The target, an HTH MerR-type domain-containing protein from Actinomycetes: MRIGEFARRTGVSERALRYYEEQGLLTPERRPSGYRVYGDADVAAVRRIRILLGAGLNTAQILEILPCIVDEDGWLTPDCPELVEALREQRARIDSAIGELESTRANLDTIIGREKAAVSRGTRPPS

The starting design, a 67-residue minibinder: NEFEEEYGFKGNFLAFFQAQQEVQDLFLHADDDEDDEELEQELIRRFKRYYPDYSDEDISAFIDYAL

The predicted pose of the binder on its target:
Amino acid sequence: MRIGEFARRTGVSERALRYYEEQGLLTPERRPSGYRVYGDADVAAVRRIRILLGAGLNTAQILEILPCIVDEDGWLTPDCPELVEALREQRARIDSAIGELESTRANLDTIIGREKAAVSRGTRPPS
Amino acid sequence: NEFEEEYGFKGNFLAFFQAQQEVQDLFLHADDDEDDEELEQELIRRFKRYYPDYSDEDISAFIDYAL
Repeated sequence: MRIGEFARRTGVSERALRYYEEQGLLTPERRPSGYRVYGDADVAAVRRIRILLGAGLNTAQILEILPCIVDEDGWLTPDCPELVEALREQRARIDSAIGELESTRANLDTIIGREKAAVSRGTRPPS
Repeated sequence: NEFEEEYGFKGNFLAFFQAQQEVQDLFLHADDDEDDEELEQELIRRFKRYYPDYSDEDISAFIDYAL
């Protein structure tokens, strides 16, 4: 498919797709006329890029992980201990942030529960 | 990481992560009719919502890092 259809299918702007190619993360085939042709492998590649970006990596860091990919599921790489440790550190930071957000939610639940108790005491409806 | 520490993000991971995600989201969903200058100015404006004291040069460097 051409870049316009590929952008619509992946939900990614044409500008971002060209940038990912420029950074070495995508390698779409070229027709003799020079325009790009995208296939299902490119759809999967964009999905993986978005997952890694969503985990807090940038394109340069994603590119570094590519040589560490082992063909088991095509995803994990045990061969780059320094990179794995950086990913574990990122995961630990995310776990900490989740804990903070859970505490914030629990505080709101307590406040909301006090409103319900106050409304129940002050506005007893007749049956 | 080193960029987090250089730009004063140390110990404020959630704010750094959210800023990075917002830059990437705007870039991923940018209007293809929008020129590059308009997109960069939108990114700078949104970044300043979280970090109003940073210079445009520092914000531009963060945008390059985040992408």

The target site comprised three patches. One, from Gly11 to Tyr20, combined exposed backbone with Arg15 and Tyr19. Another, from Arg50 to Gln61, centered on the Gly56 loop, and the third lay on the helical surface from Gln90 to Ala97. Binder helix 2 spanned all three, while the following acidic loop and helix 3 met target Arg15. The effects on binding described here are predictions, as none of these modelled binders was ever made or assayed.

## Variant 1: F13L and F27Y

In binder helix 2, Phe13 rested against target Gln90, Arg93 and Ile94, while Phe27 covered target Arg15, Ala16 and Tyr19. Mutating both was predicted to be harmful. The variant could not be placed reliably on the target. A smaller side chain at 13 or an added hydroxyl at 27 may have disturbed packing.

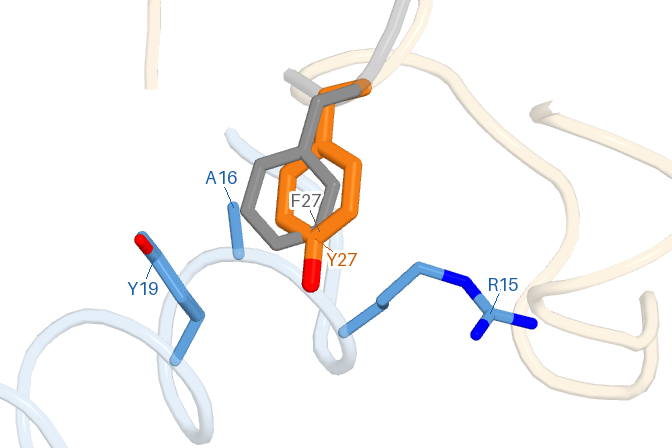
F27Y, with the old side chain gray, the new one orange, and target Arg15, Ala16 and Tyr19 blue. Only one of the repeated predictions is pictured each time, with dashes for its possible hydrogen bonds; a bond that most other predictions lack is treated as absent in the text.

## Variant 2: D31S and D35A

These mutations neutralized binder loop aspartates that only grazed target Arg15. They were predicted to be harmless but brought no gain and were not kept. The Ser31 backbone and binder Asp32 gained hydrogen bonds to Arg15, while Ala35 stayed peripheral. Neither removed charge appeared essential.

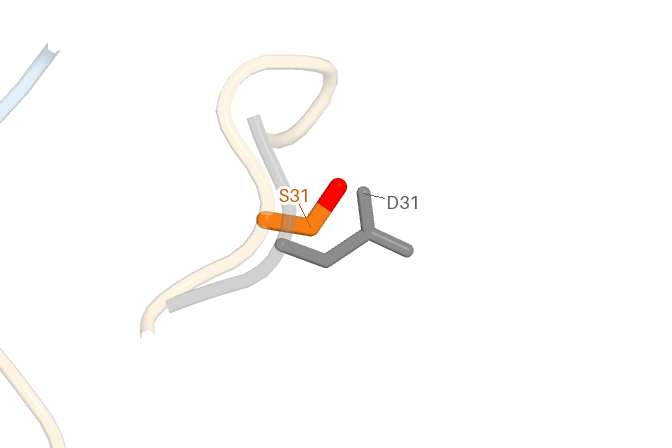
D31S, with no target residue close enough to draw.

## Variant 3: F17N and Q21Y

Binder Phe17 lay on target Gly56, and binder Gln21 touched target Gly54 and hydrogen-bonded to the Leu53 backbone. By the model, the variant was less likely to bind. No dependable pose emerged. Glycine leaves backbone exposed for a flat ring to cover, which asparagine might do poorly, although Tyr21 could also have contributed.

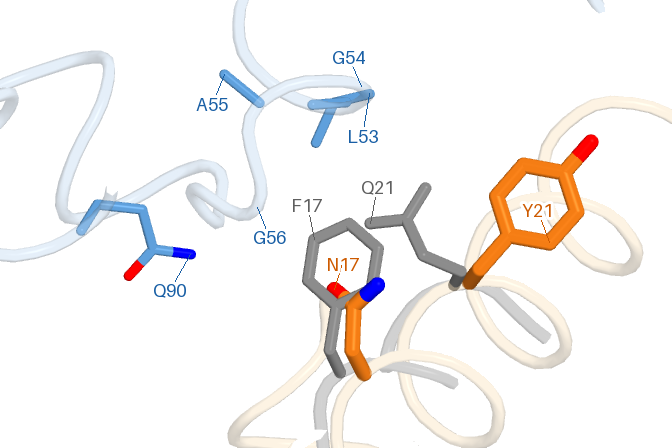
F17N and Q21Y beside target Leu53 to Gly56 and Gln90.

## Variant 4: L28M and Y51M

Binder Leu28, in helix 2, contacted target Val12 and Tyr20 and bonded through its backbone to Ser13; binder loop residue Tyr51 had no lasting contact. The pair was predicted to stabilize the complex, giving a new running best. Met28 kept the Ser13 bonds without leucine's packing, Met51 stayed off the interface, and binder Asp32 gained packing on Ser13 and a hydrogen bond to the Arg15 backbone. Flexible methionine may have let the adjoining loop settle.

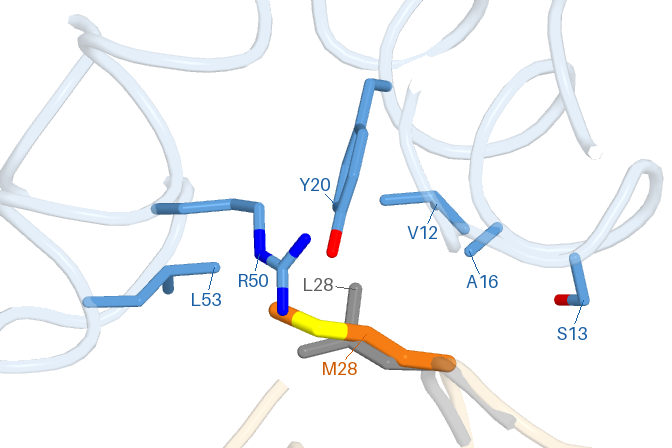
L28M among target Val12, Ser13, Tyr20 and Arg50.

## Variant 5: F17L and Q20R

Binder Phe17 and Gln20 both pressed against target Gly56, with Gln20 also hydrogen-bonding to its backbone. Replacing them was predicted to destabilize the complex severely. The pose became uncertain. Ring loss, or a long cation at a site suited to a neutral amide, might have been responsible.

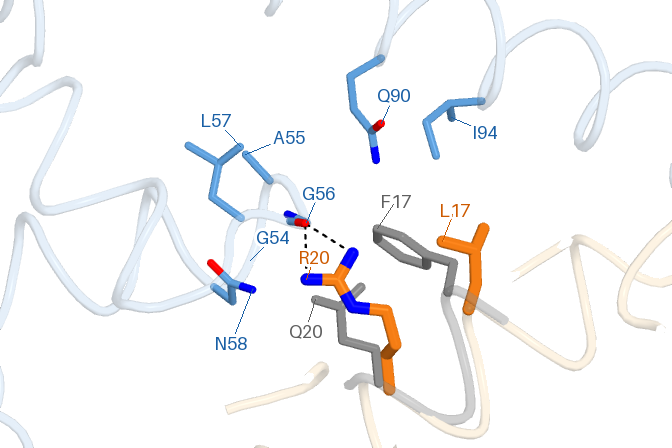
Q20R and F17L near target Gly54 to Asn58, Gln90 and Ile94.

## Variant 6: Q20K and S60A

Lysine replaced the glutamine facing target Gly56, and alanine replaced a helix 4 serine with no steady target contact. This combination was predicted to be harmful. Lys20 retained the hydrogen bond but lost the packing, Ala60 remained uninvolved, and binder Met28 reached target Val12. Glutamine's close fit may have mattered beyond its hydrogen bond.

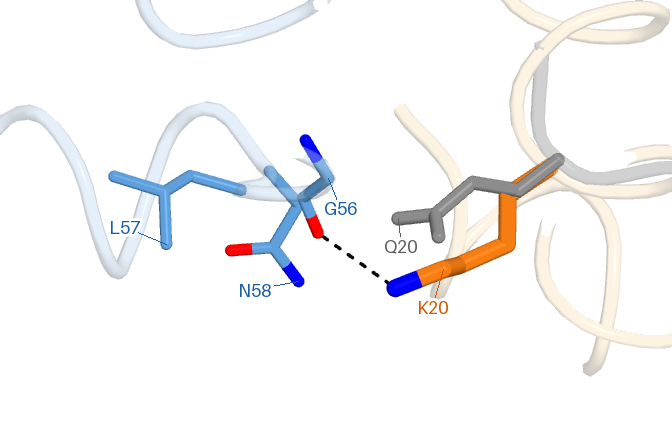
Q20K beside target Gly56, Leu57 and Asn58.

## Variant 7: N1S and Q24N

The binder's terminal Asn1 brushed target Arg93; its Gln24, in helix 2, touched target Leu53 and hydrogen-bonded to the Leu57 backbone. The mutations were predicted to be helpful and were carried forward. Ser1 made no stable contact, and the shorter Asn24 kept only the Leu53 packing. These contacts did not explain the gain.

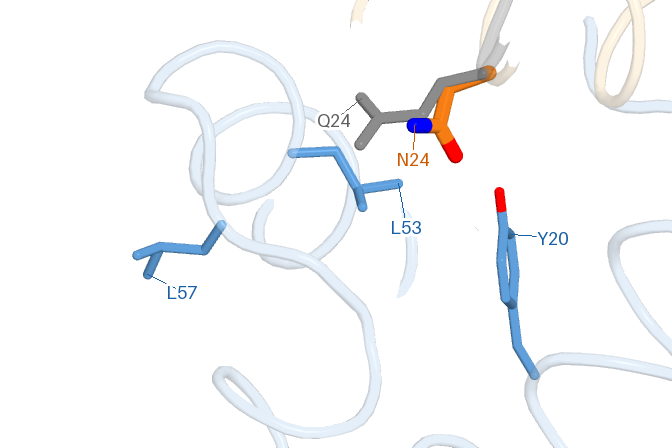
Q24N near target Tyr20, Leu53 and Leu57.

## Variant 8: F9L and D58T

Neither Phe9 in binder helix 2 nor Asp58 in helix 4 steadily touched the target. The variant was more likely to bind, by the model, and became the running best. Both replacements also stayed clear. Binder Gln20 gained packing on target Gly56, while binder Phe17 and Asn24 lost theirs on target Ala55 and Leu53, respectively. The benefit was possibly indirect, through helix positioning.

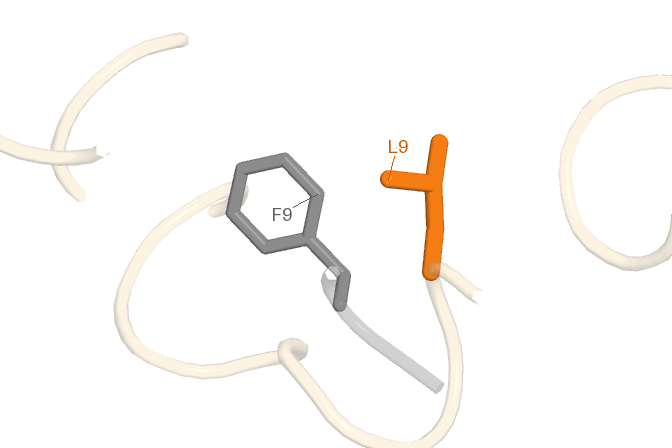
F9L, with the old binder superimposed on the new pose and no target residue near enough to draw.

## Variant 9: F27W and D32G

Binder Phe27 covered target Arg15, Ala16 and Tyr19, and binder Asp32 hydrogen-bonded to the target backbone at Glu14 and Arg15. The predicted effect was destabilizing. Trp27 preserved the ring contacts, but Gly32 lost the aspartate's bonds, and binder His29 and Asp31 lost bonds to target Gly11 and Arg15. Removing the carboxylate plausibly loosened the loop, though tryptophan's bulk could have contributed.

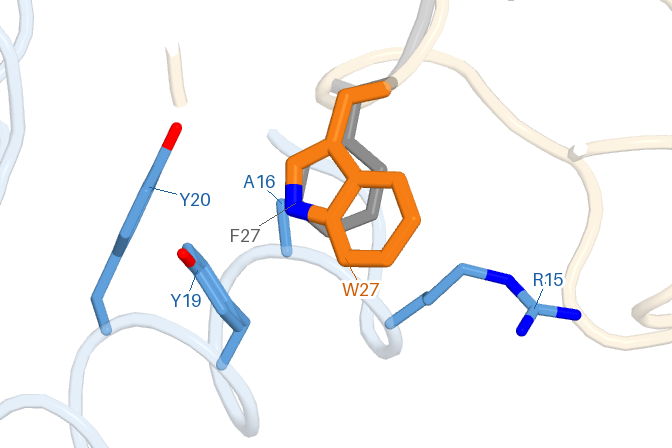
F27W against target Arg15, Ala16, Tyr19 and Tyr20.

## Variant 10: Q21W and E34W

Tryptophans replaced binder Gln21, which met target Leu53 and Gly54, and loop residue Glu34, whose backbone bonded to target Arg15. Predicted binding was essentially unchanged, and the running best stood. Trp21 merely skimmed Gly54, while Trp34 kept the backbone bond. Gains by binder Phe17 at target Ala55 and binder Gln20 at Gly56 may have compensated.

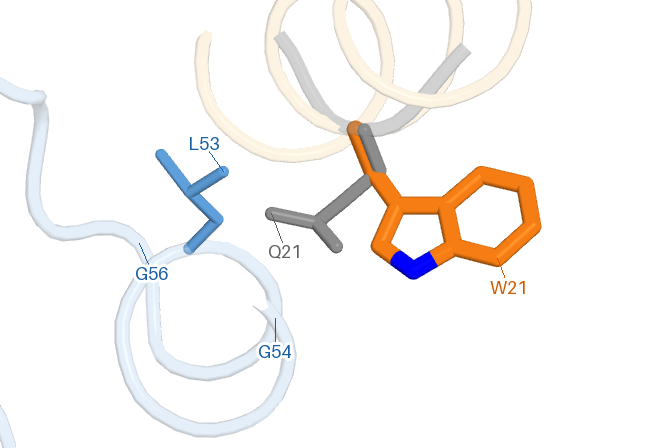
Q21W beside target Leu53, Gly54 and Gly56.

## Variant 11: A30E and Y65N

Binder loop residue Ala30 lightly touched target Ser13 and Arg15, and Tyr65 in binder helix 4 made a backbone bond to target Asn58. The model made this variant less likely to bind. Glu30 formed a salt bridge with Arg15 and Asn65 kept its bond, but binder Asp31 lost its backbone bond to Arg15. The salt bridge may have come at the expense of loop geometry.

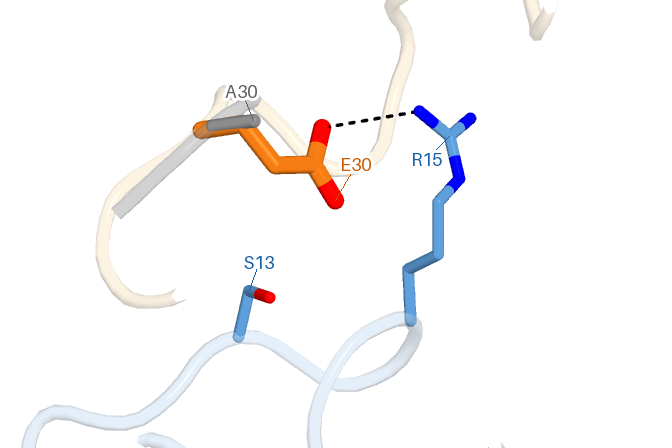
A30E with target Ser13 and Arg15.

## Variant 12: M28L and A30G

Binder Met28, now against target Arg50 and bonded to Ser13, reverted to leucine, while Ala30, bordering target Ser13 and Arg15, became glycine. Together they were predicted to be harmful. Leu28 regained target Val12 and Tyr20 but gave up Arg50 and part of the Ser13 bonding. That exchange, or glycine's flexibility, could explain the decline.

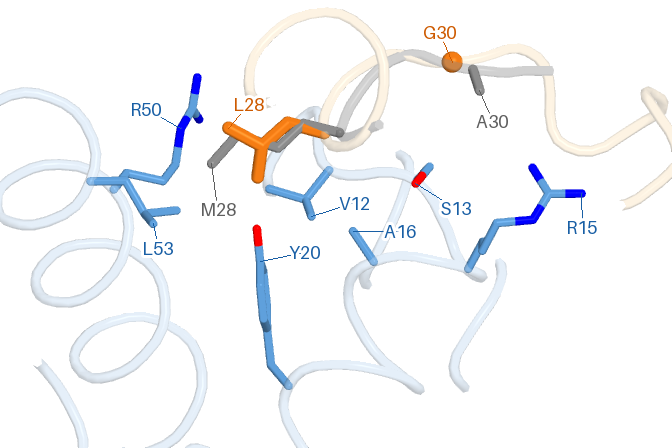
M28L and A30G near target Val12, Ser13, Arg15, Tyr20 and Arg50.

## Variant 13: E34L and E40M

Binder Glu34 held target Arg15 through its backbone, whereas Glu40 in binder helix 3 lacked a steady contact. Hydrophobic replacements were predicted to stabilize the complex and entered the running best. Leu34 kept the bond, Met40 stayed clear, and binder Gln20 gained a hydrogen bond to target Gly56. Reduced repulsion within this acidic binder segment may have helped.

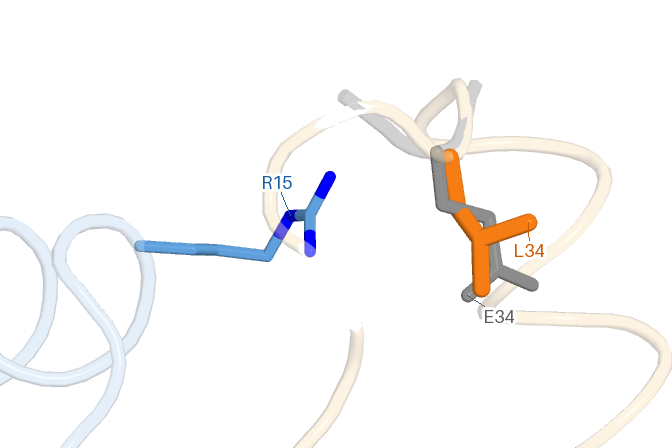
E34L beside target Arg15.

## Variant 14: G11E and D64N

Binder Gly11 in helix 2 and Asp64 in helix 4 had no persistent target partners. Their mutation was predicted to be neutral and was not retained. Glu11 found no partner, Asn64 just reached target Tyr19, and binder Gln20 lost its Gly56 bond. Both positions seemed peripheral.

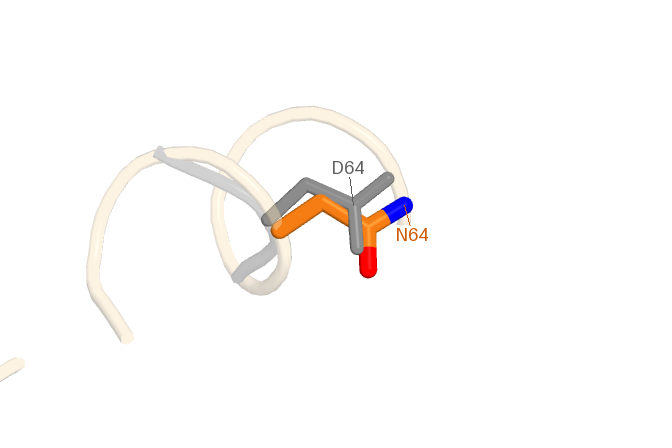
D64N, with no target residue within drawing range.

## Variant 15: L43M and Y50F

Leu43 and Tyr50, in binder helix 3, did not steadily engage the target. By the model, the variant was about as likely to bind as the running best, which stayed in place. Neither replacement made contact, and binder Gln20 again lost its bond to target Gly56. The fold probably accommodated these conservative changes.

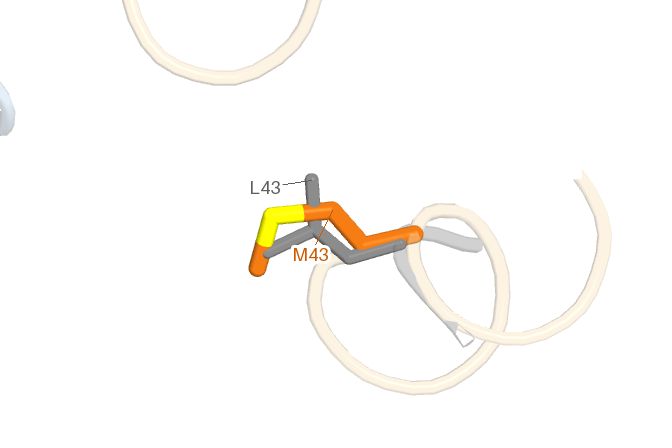
L43M, with no target residue close enough to show.

## Variant 16: A30K and L34K

Lysines replaced binder Ala30, at the edge of target Ser13 and Arg15, and Leu34, backbone-bonded to Arg15. They were predicted to be strongly harmful. Lys30 only grazed Ser13 and Lys34 kept its bond, but binder Asp31 lost its bond to Arg15. Added positive charge near that arginine was a likely cause.

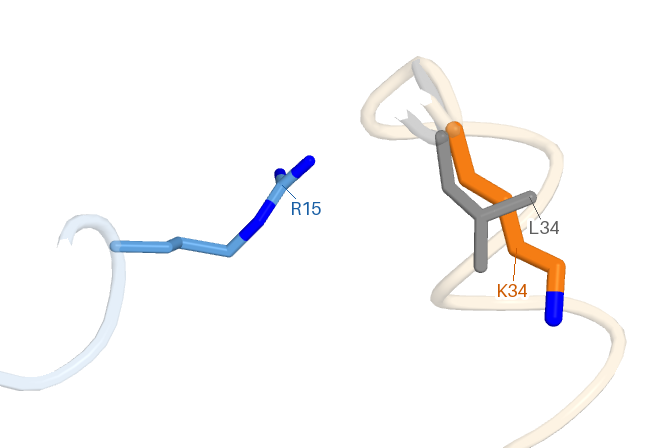
L34K beside target Arg15.

## The final design

The overall best was variant 13: SEFEEEYGLKGNFLAFFQAQQEVNDLFMHADDDLDDEELMQELIRRFKRYMPDYSDETISAFIDYAL

It carried N1S, F9L, Q24N, L28M, E34L, E40M, Y51M and D58T, and was far more likely to bind than the starting design, by the model, with a confidently predicted interface. Because mutations came in pairs, none could be credited alone.

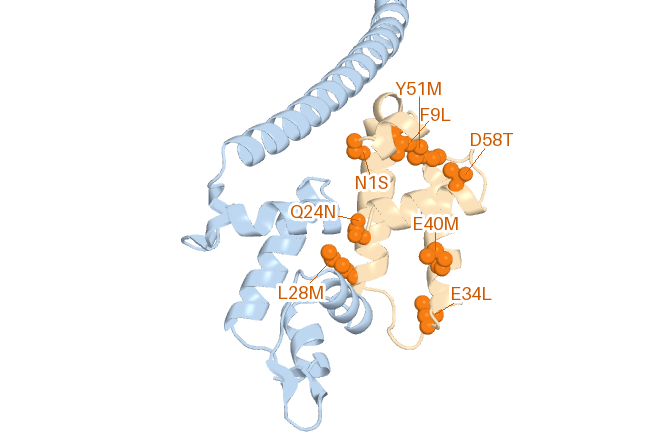
The final complex, with the target pale blue, the binder pale orange, and side chains differing from the start as orange spheres.

## What the predictions favored

On binder helix 2, the predictions favored Phe13 against target Arg93, Ile94 and Ala97, Phe17 and neutral Gln20 at target Gly56, and Phe27 over target Arg15, Ala16 and Tyr19. Flexible Met28 suited target Ser13 and Arg50, while binder position 21 appeared more tolerant.

Around target Arg15, the favored binder offered Asp32 for hydrogen bonds to the backbone, Asp36 for a salt bridge and Leu39 for packing, supported by its own backbone at 31 and 34. Its C-terminal Tyr65 and Leu67 made backbone bonds to target Asn58 and Thr59, with the leucine also resting on Tyr19.

With the caveat that all changes were paired, the predictions argued against replacing the interface phenylalanines, putting cations at binder position 20, substituting Ala30, or adding glycine or lysine to the loop facing target Arg15.